Redesigning a minibinder against a MarR family transcriptional regulator

The target is the MarR family EPS-associated transcriptional regulator from Desulfobacula sp.: MNKDNKFNRDVEYYLLREIALRSEFTQLEMAGKIGVSVGKVNYVLSAFVQKGIVKMENFKQSKSKKGYLYLLTPNGIKEKKRITLNFIKRKMKEYESLEQEIGKARQEIGEDVV
The starting minibinder, 67 residues long: DEEEELYELLRDLIRQFTRYLRRRRAGDDADADSASRAFRFFAALADMLGEVFDPPEIAEALRRIAA

Modelled complex:
């Protein structure tokens, strides 16, 4: 399994959580807060807008436009629950896998000593 | 549907934590740092659930698990 794919799914969770707290952010600010590239933030946000999870509202309908509001749609609120549940499931599996790796290492050390 | 997913996740979380406690009681885990890390991990997951589910929803799921 590619570590980048797991990292991207974690970014989805962190990004939705930030949007629920405050809707007014630049992508650069979000990238800094989450600790990822602006390109990754842009990719995830664009997917959320395309799927109707997040609504992007122009700050001012100026020609050069800059600054967007990102708002959870009603479907986005429901999807946040699903993304949170899936995040937790992934973390529980990661915890389980780590315990198994530690247990395997302990068994190998015991076999070498005994 | 969301209620069922919450129930299943909480049930699995509690089972995973209970298995950890049994291992510690049996003396399989001699590392005190491992125990503290496990507790903080499960506590953090519970906090995340509380951010998206209301206390009555969580209480109902816990009630189903206890039945």
């Amino acid at each position: 399994m590619n570590k980048d794919n797991k990292f991207n799914r974690d970014v989805e969770y962190y990004l939705l959580r930030e949007i629920a707290l405050r809707s007014e952010f630049t992508q650069l600010e979000m990238a800094g807060k989450i600790g990822v590239s602006v390109g990754k933030v842009n990719y995830v946000l664009s997917a959320f807008v395309q799927k109707g999870i997040v609504k992007m509202e122009n700050f001012k309908q100026s020609k050069s436009k800059k600054g967007y509001l990102y708002l959870l749609t009603p479907n986005g609120i429901k999807e946040k629950k699903r993304i949170t549940l899936n995040f937790i499931k992934r973390k529980m599996k990661e915890y389980e896998s780590l315990e198994q790796e530690i247990g395997k290492a302990r068994q190998e050390i015991g076999e070498d000593v005994v | 549907d969301e209620e069922e997913e919450l129930y299943e996740l909480l049930r699995d979380l509690i089972r995973q934590f209970t298995r950890y406690l049994r291992r510690r009681r049996a003396g399989d885990d001699a590392d005190a740092d491992s125990a503290s890390r496990a507790f903080r991990f499960f506590a953090a997951l519970a906090d995340m659930l509380g951010e998206v589910f209301d206390p009555p929803e969580i209480a109902e799921a816990l009630r189903r698990i206890a039945a």

The structures and binding effects described here are plausible, but all of them are computed predictions and none has been measured.

1. What happens when the binder's first helix takes Leu13→Thr and its third helix takes Glu57→Asn? Predicted binding is far weaker, so the starting design remains the baseline. There, Leu13 packs against the target's Met92, and Glu57 forms a salt bridge, a pairing of opposite charges, with the target's Lys81. The model can't place this variant with confidence, so its new contacts can't be read. A likely reason is that Thr offers less greasy surface to Met92 while Asn has no charge to offer Lys81, but the pair can't be separated.

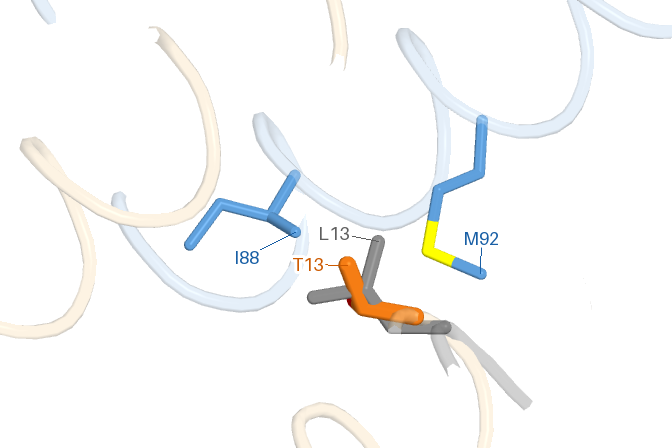
Close-up of Leu13→Thr, with the old side chain in gray, the new one in orange and the target's Ile88 and Met92 in blue. These views use one predicted model apiece and draw its polar contacts as dashes; the text counts only contacts that most of the models share.

2. Can helix 2 accept Ala38→Val together with Glu51→Arg? Predicted binding is weaker, and the baseline is kept. Position 38 makes only a slight contact with the target's Tyr95 before and after. Glu51 starts in a salt bridge with the target's Arg17, and Arg51 has no lasting contact with the target. The binder's Met48 now packs on Tyr13, which doesn't make up the difference. Arg51 would bring a positive charge towards Arg17, itself positive, and this probably accounts for the lost partnership.

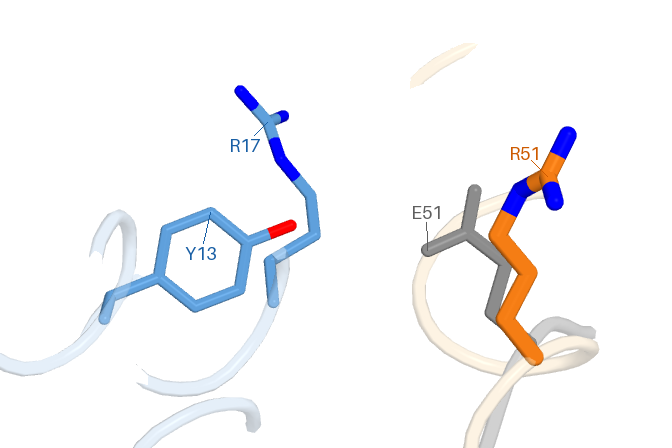
Close-up of Glu51→Arg beside the target's Tyr13 and Arg17.

3. Would two tyrosines help, with Glu5→Tyr in helix 1 and Phe41→Tyr in helix 2? Predicted binding is weaker, and the baseline doesn't change. Yet the contacts look respectable. Tyr5 still packs on the target's Leu85, as Glu5 did, and adds a hydrogen bond to Asn86. Phe41 packs on Lys91 and Tyr95; Tyr41 keeps Tyr95 and hydrogen-bonds to the backbone of Lys91. The binder's Gln16 also gains packing on Tyr95. These contacts don't explain the drop, a reminder that more hydrogen bonds need not mean a better predicted binder.

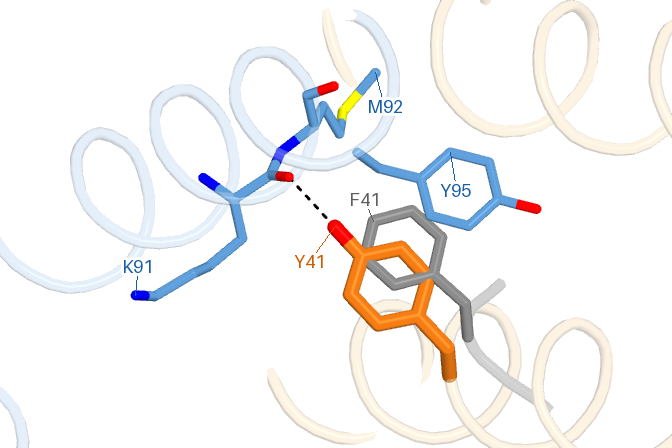
Close-up of Phe41→Tyr beside the target's Lys91, Met92 and Tyr95.

4. What if helix 2 gains two positive charges, through Met48→Arg and Glu51→Lys? Predicted binding is weaker, and the baseline stands. Met48 packs on the target's Phe87 and Ile88. Arg48 leaves both, hydrogen-bonds to Tyr13 and lies against Arg17, a neighbor of the same charge. Lys51, meanwhile, loses the salt bridge that Glu51 makes with Arg17. The likely trouble is too much positive charge around Arg17, although the variant doesn't show which substitution costs more.

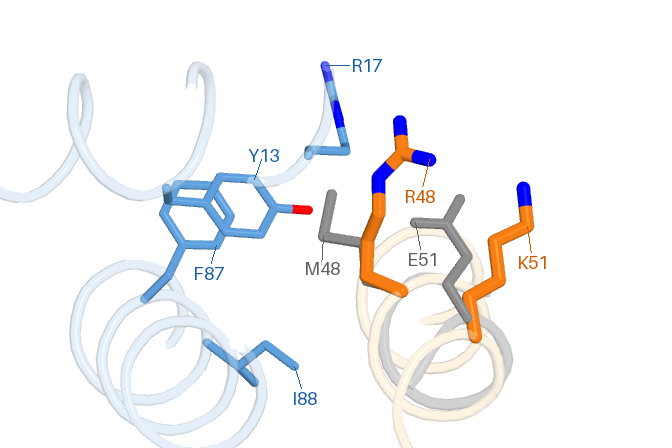
Close-up of Met48→Arg and Glu51→Lys beside the target's Tyr13, Arg17, Phe87 and Ile88.

5. Can two side chains be trimmed, with Gln16→Ser in helix 1 and Leu49→Ala in helix 2? Predicted binding is far weaker, and the baseline is retained. In it, Gln16 hydrogen-bonds to the backbone of the target's Met92, and Leu49 packs on Ile88. The variant has no placement reliable enough to show what replaces them. Both new side chains are shorter, so lost reach and lost greasy surface are reasonable suspects, in unknown proportions.

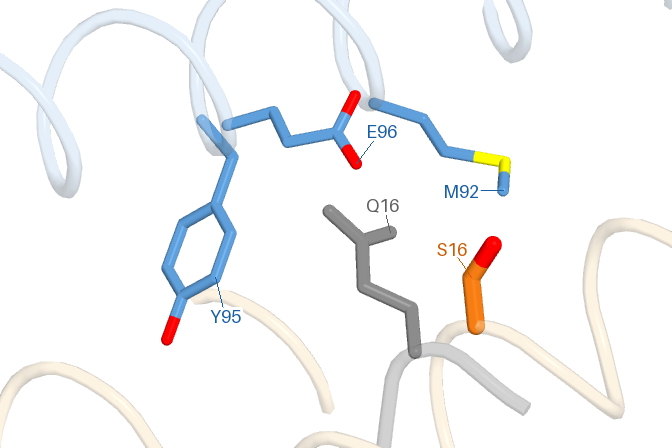
Close-up of Gln16→Ser, the variant laid onto the earlier design's pose, beside the target's Met92, Tyr95 and Glu96.

6. Does the binder need its charges at Arg23, in a loop, and Glu51, in helix 2, or will Arg23→Gly and Glu51→Leu do? Predicted binding is weaker, and the baseline holds. Arg23 pairs with the target's Glu99, and Glu51 with Arg17. Neither Gly23 nor Leu51 keeps a lasting contact with the target. Losing two salt bridges at once probably explains the result, but it can't be divided between them.

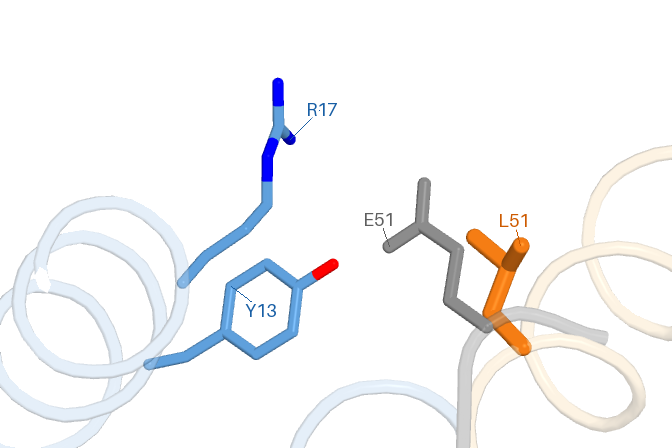
Close-up of Glu51→Leu beside the target's Tyr13 and Arg17.

7. How do Leu13→Ile in helix 1 and Phe42→Thr in helix 2 fare? Predicted binding is weaker, and the baseline remains in place. Ile13 still packs on the target's Met92, just as Leu13 does. Phe42 packs on Tyr95, whereas Thr42 has no stable contact. Two gains appear: Glu2 packs on Lys81, and the backbone of the binder's Ala38 hydrogen-bonds to Tyr95. The missing aromatic ring at 42 is the more visible loss, so it may matter more, though the pair was tested together.

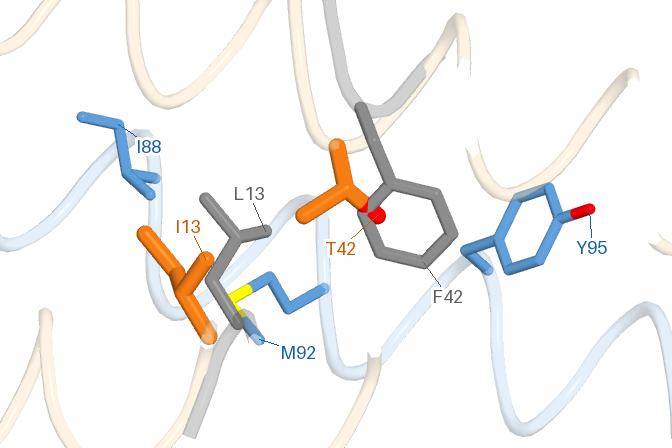
Close-up of Leu13→Ile and Phe42→Thr beside the target's Ile88, Met92 and Tyr95.

8. Could polar side chains serve in helix 2, with Phe41→Gln and Leu49→Asn? Predicted binding is far weaker, and the baseline carries on. Phe41 packs on the target's Lys91 and Tyr95, and Leu49 on Ile88. No trustworthy placement comes out for the variant, so its contacts stay unknown. Polar groups are a poor match for a greasy neighbor such as Ile88, which may be part of the cause.

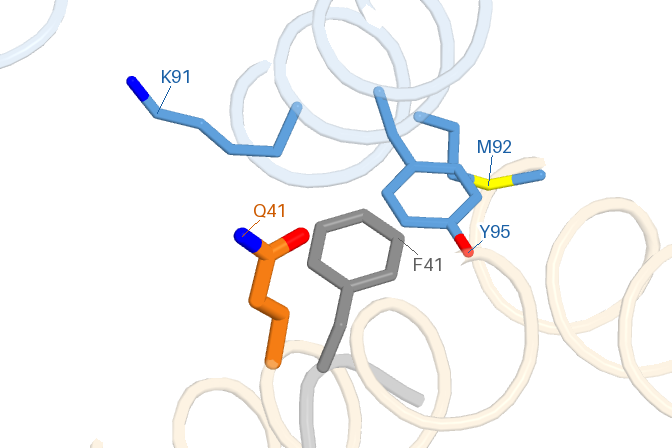
Close-up of Phe41→Gln, the variant laid onto the earlier design's pose, beside the target's Lys91, Met92 and Tyr95.

9. What do Glu2→Gln in helix 1 and Met48→Leu in helix 2 do together? Predicted binding is stronger, and this variant becomes the new baseline. Glu2 has a salt bridge with the target's Lys81; Gln2 gives that up, but packs on Lys81 and hydrogen-bonds to the backbone of Lys78. Leu48 keeps the packing on Phe87 that Met48 had, while its contact with Ile88 drops out. Gln2's added partner may help, but the contacts don't settle which substitution brings the gain.

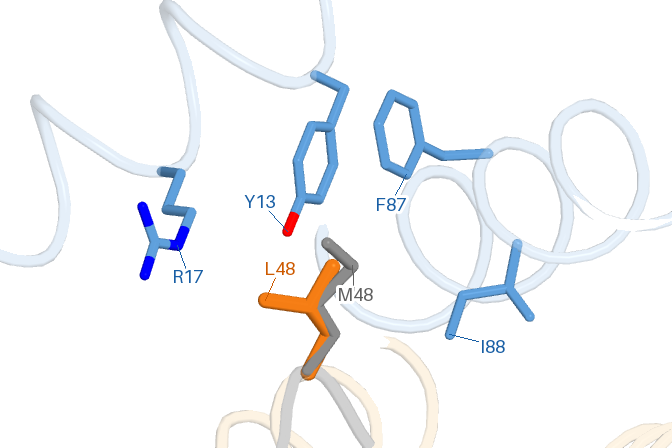
Close-up of Met48→Leu beside the target's Tyr13, Arg17, Phe87 and Ile88.

10. Is there room for more greasy surface in helix 1 through Asp12→Val, with Ala59→Gln in helix 3? Predicted binding is weaker, and the baseline from the previous variant is kept. Asp12 only grazes the target's Met92, while Val12 packs on it. Leu45 also packs on Met92, and Leu48 on Ile88. In exchange, Gln16 loses its hydrogen bond to the backbone of Met92. Position 59 has no lasting target contact either way. The lost hydrogen bond may outweigh the added packing, but that is only a guess.

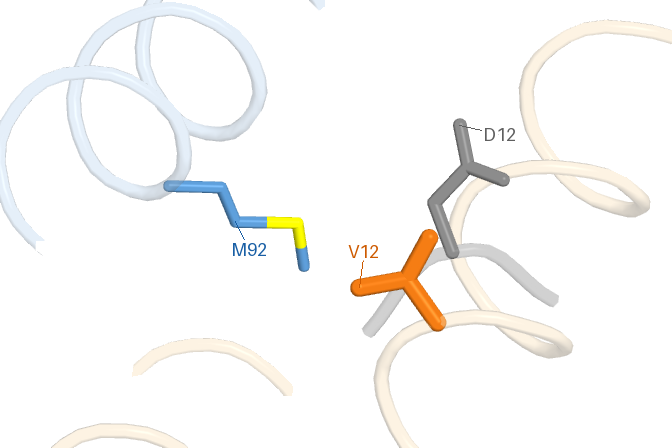
Close-up of Asp12→Val beside the target's Met92.

11. What if Leu13→Ala shrinks a side chain in helix 1 while Ser34→Asp adds a charge in helix 2? Predicted binding is essentially unchanged, and the baseline stays. Ala13 still packs on the target's Met92, and Leu9, Phe41 and Leu45 of the binder now pack there too. Ser34 has no lasting contact, whereas Asp34 forms a salt bridge with Arg106. The new bridge may offset a cost from the smaller side chain, but a neutral result for two substitutions can't prove it.

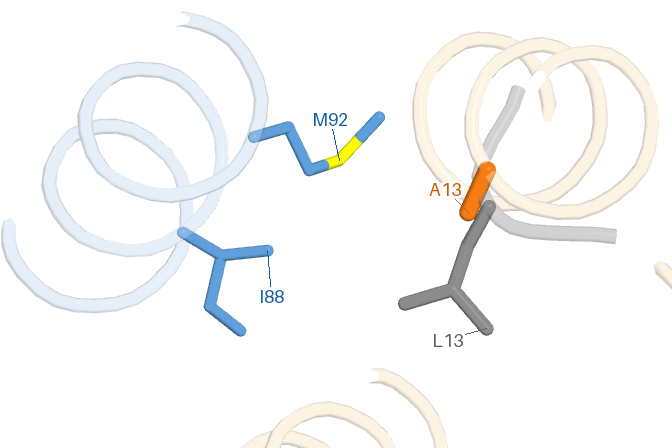
Close-up of Leu13→Ala beside the target's Ile88 and Met92.

12. Can the binder lose two negative charges, through Asp31→Ser in a loop and Glu57→Leu in helix 3? Predicted binding is far weaker, and the baseline is unaltered. Asp31 pairs with the target's Arg106 and Glu57 with Lys81; Ser31 and Leu57 make no stable contact. Gln2 also loses Lys78 and Lys81, and Val52 loses Lys80, while Leu48 gains packing on Ile88. Removing negative charge opposite positive target residues is the probable cause, shared between the two sites in some unknown way.

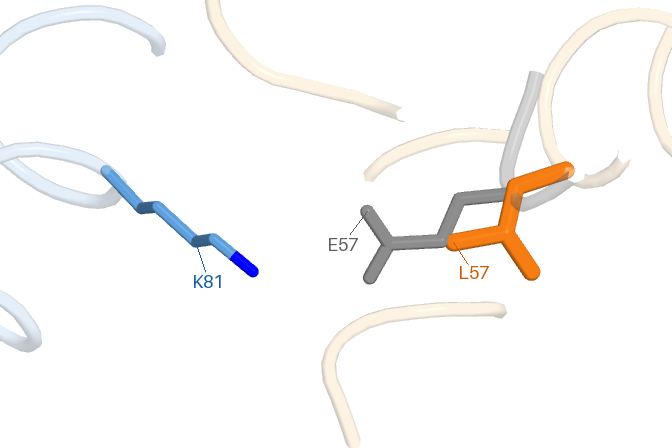
Close-up of Glu57→Leu beside the target's Lys81.

13. How does Glu51→Arg in helix 2 do when joined by Phe53→Leu in the loop that follows? Predicted binding is far weaker, and the baseline survives. Glu51 pairs with the target's Arg17, and Phe53 packs on Lys81 and Leu85. The variant's position on the target is too uncertain for its contacts to be read. Reversing the charge opposite Arg17 is again a likely handicap, and losing the ring at 53 may add to it.

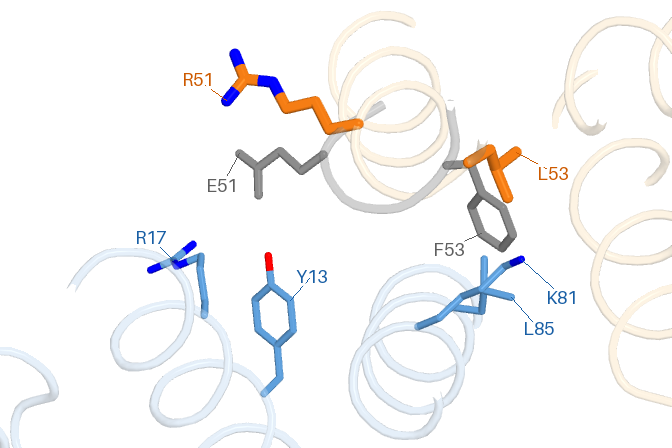
Close-up of Glu51→Arg and Phe53→Leu beside the target's Tyr13, Arg17, Lys81 and Leu85.

14. What follows from Tyr20→Ser in helix 1 and Leu49→Phe in helix 2? Predicted binding is far weaker, and the baseline is untouched. Tyr20 packs on the target's Tyr95 and Glu99, and Leu49 on Ile88. Once more the model offers no dependable placement. Ser20 is much smaller and has no ring, while Phe49 is bulkier than Leu, so either a gap or a clash could be responsible.

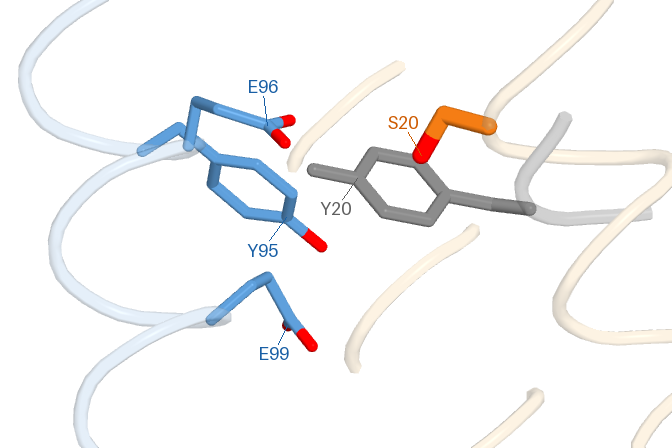
Close-up of Tyr20→Ser, the variant laid onto the earlier design's pose, beside the target's Tyr95, Glu96 and Glu99.

15. Does it help to put Ala30→Pro in the loop before helix 2 and Ser34→Arg in that helix? Predicted binding is stronger, and this variant is the new baseline. Pro30 has no lasting contact with the target, as was true of Ala30, and Arg34 only brushes Tyr95 and Glu99. The clearer changes are nearby: the binder's Arg37 forms a salt bridge with Glu99, the backbone of Ala38 hydrogen-bonds to Tyr95, and Phe41 adds Met92 to its packing. Extra positive charge near Glu99 may contribute, but the two substitutions can't be credited separately.

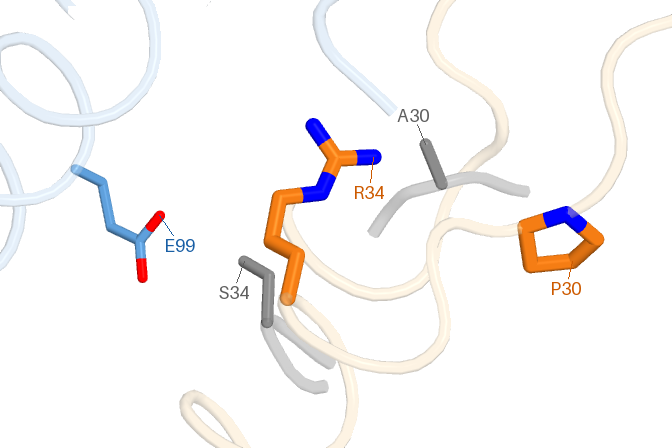
Close-up of Ser34→Arg and Ala30→Pro, the old binder laid onto the new pose, beside the target's Glu99.

16. Can helix 1 swap its side chains around with Gln16→Tyr and Tyr20→Asn? Predicted binding is weaker, and the baseline remains the previous variant. Gln16 packs on the target's Met92 and hydrogen-bonds to its backbone; Tyr16 packs on Tyr95 instead. Tyr20 packs on Tyr95 and Glu99 and hydrogen-bonds to Glu96, but Asn20 holds nothing steadily. Arg19 loses its salt bridge with Glu96, Leu9 loses Lys89, and Asp31 packs on Arg106 but sits near the like-charged Glu99. The ring at 16 apparently doesn't replace the one lost at 20.

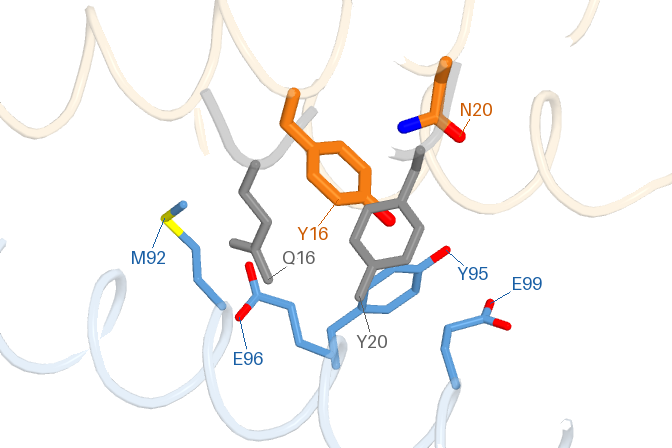
Close-up of Gln16→Tyr and Tyr20→Asn beside the target's Met92, Tyr95, Glu96 and Glu99.

17. What if Phe41→Lys puts a charge in helix 2 while Glu57→Ala removes one from helix 3? Predicted binding is far weaker, and the baseline is not replaced. Phe41 packs on the target's Lys91, Met92 and Tyr95, and Glu57 pairs with Lys81. The variant can't be placed with confidence. Lys41 would bring positive charge near Lys91, and Ala57 can't pair with Lys81, so both probably hurt.

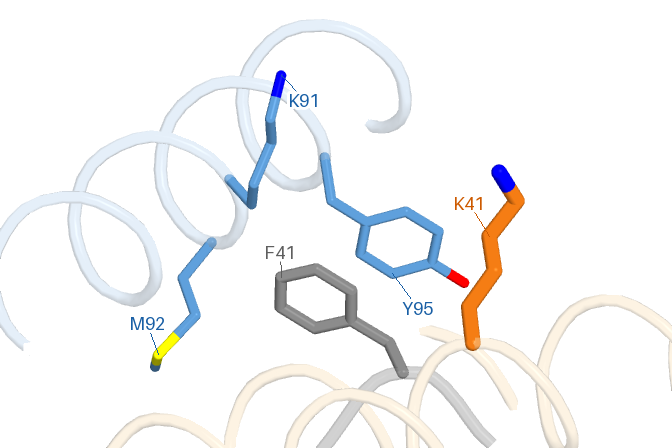
Close-up of Phe41→Lys beside the target's Lys91, Met92 and Tyr95.

The best design overall is therefore the one from variant 15, which carries Glu2→Gln, Ala30→Pro, Ser34→Arg and Met48→Leu. Its predicted binding is far stronger than the starting design's, and the model is confident of its interface.
The final sequence: DQEEELYELLRDLIRQFTRYLRRRRAGDDPDADRASRAFRFFAALADLLGEVFDPPEIAEALRRIAA

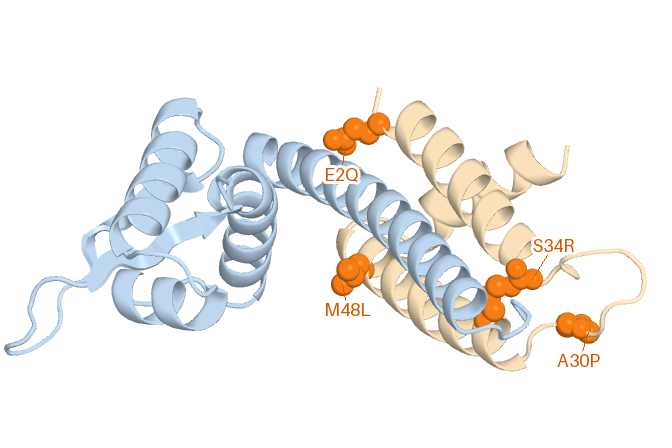
The whole final complex, with the target in pale blue, the binder in pale orange and the side chains that differ from the start as orange spheres.

What does this target want from a binder? The predictions favor a greasy center ringed by matched charges. In the center, Leu9, Leu45, Leu48 and Leu49 face Leu85, Phe87 and Ile88 of the target. Keep Leu at 49: Ala, Asn and Phe all accompany far weaker predictions, though always beside another substitution. At 48, Leu appears in a stronger variant and Arg in a weaker one. Position 13 seems more forgiving, since Ala there, paired with Asp34, leaves the prediction unchanged.

Near Lys91, Met92 and Tyr95, aromatic side chains at 20, 41 and 42 look valuable. Phe41 does better than Tyr, Gln or Lys in the pairs tried, and Gln16 suits the backbone of Met92. Around the edge, the predictions favor negative side chains facing positive target residues: Glu51 for Arg17, Glu57 for Lys81 and Asp31 for Arg106. Arg19 and Arg37 do the reverse with Glu96 and Glu99. Position 2 is an exception, where uncharged Gln appears in a stronger variant.

Avoid positive charge at 51 or 41, polar side chains at 49, and the loss of Glu57. Most of these lessons come from paired substitutions, so testing each one alone would be a sensible next step.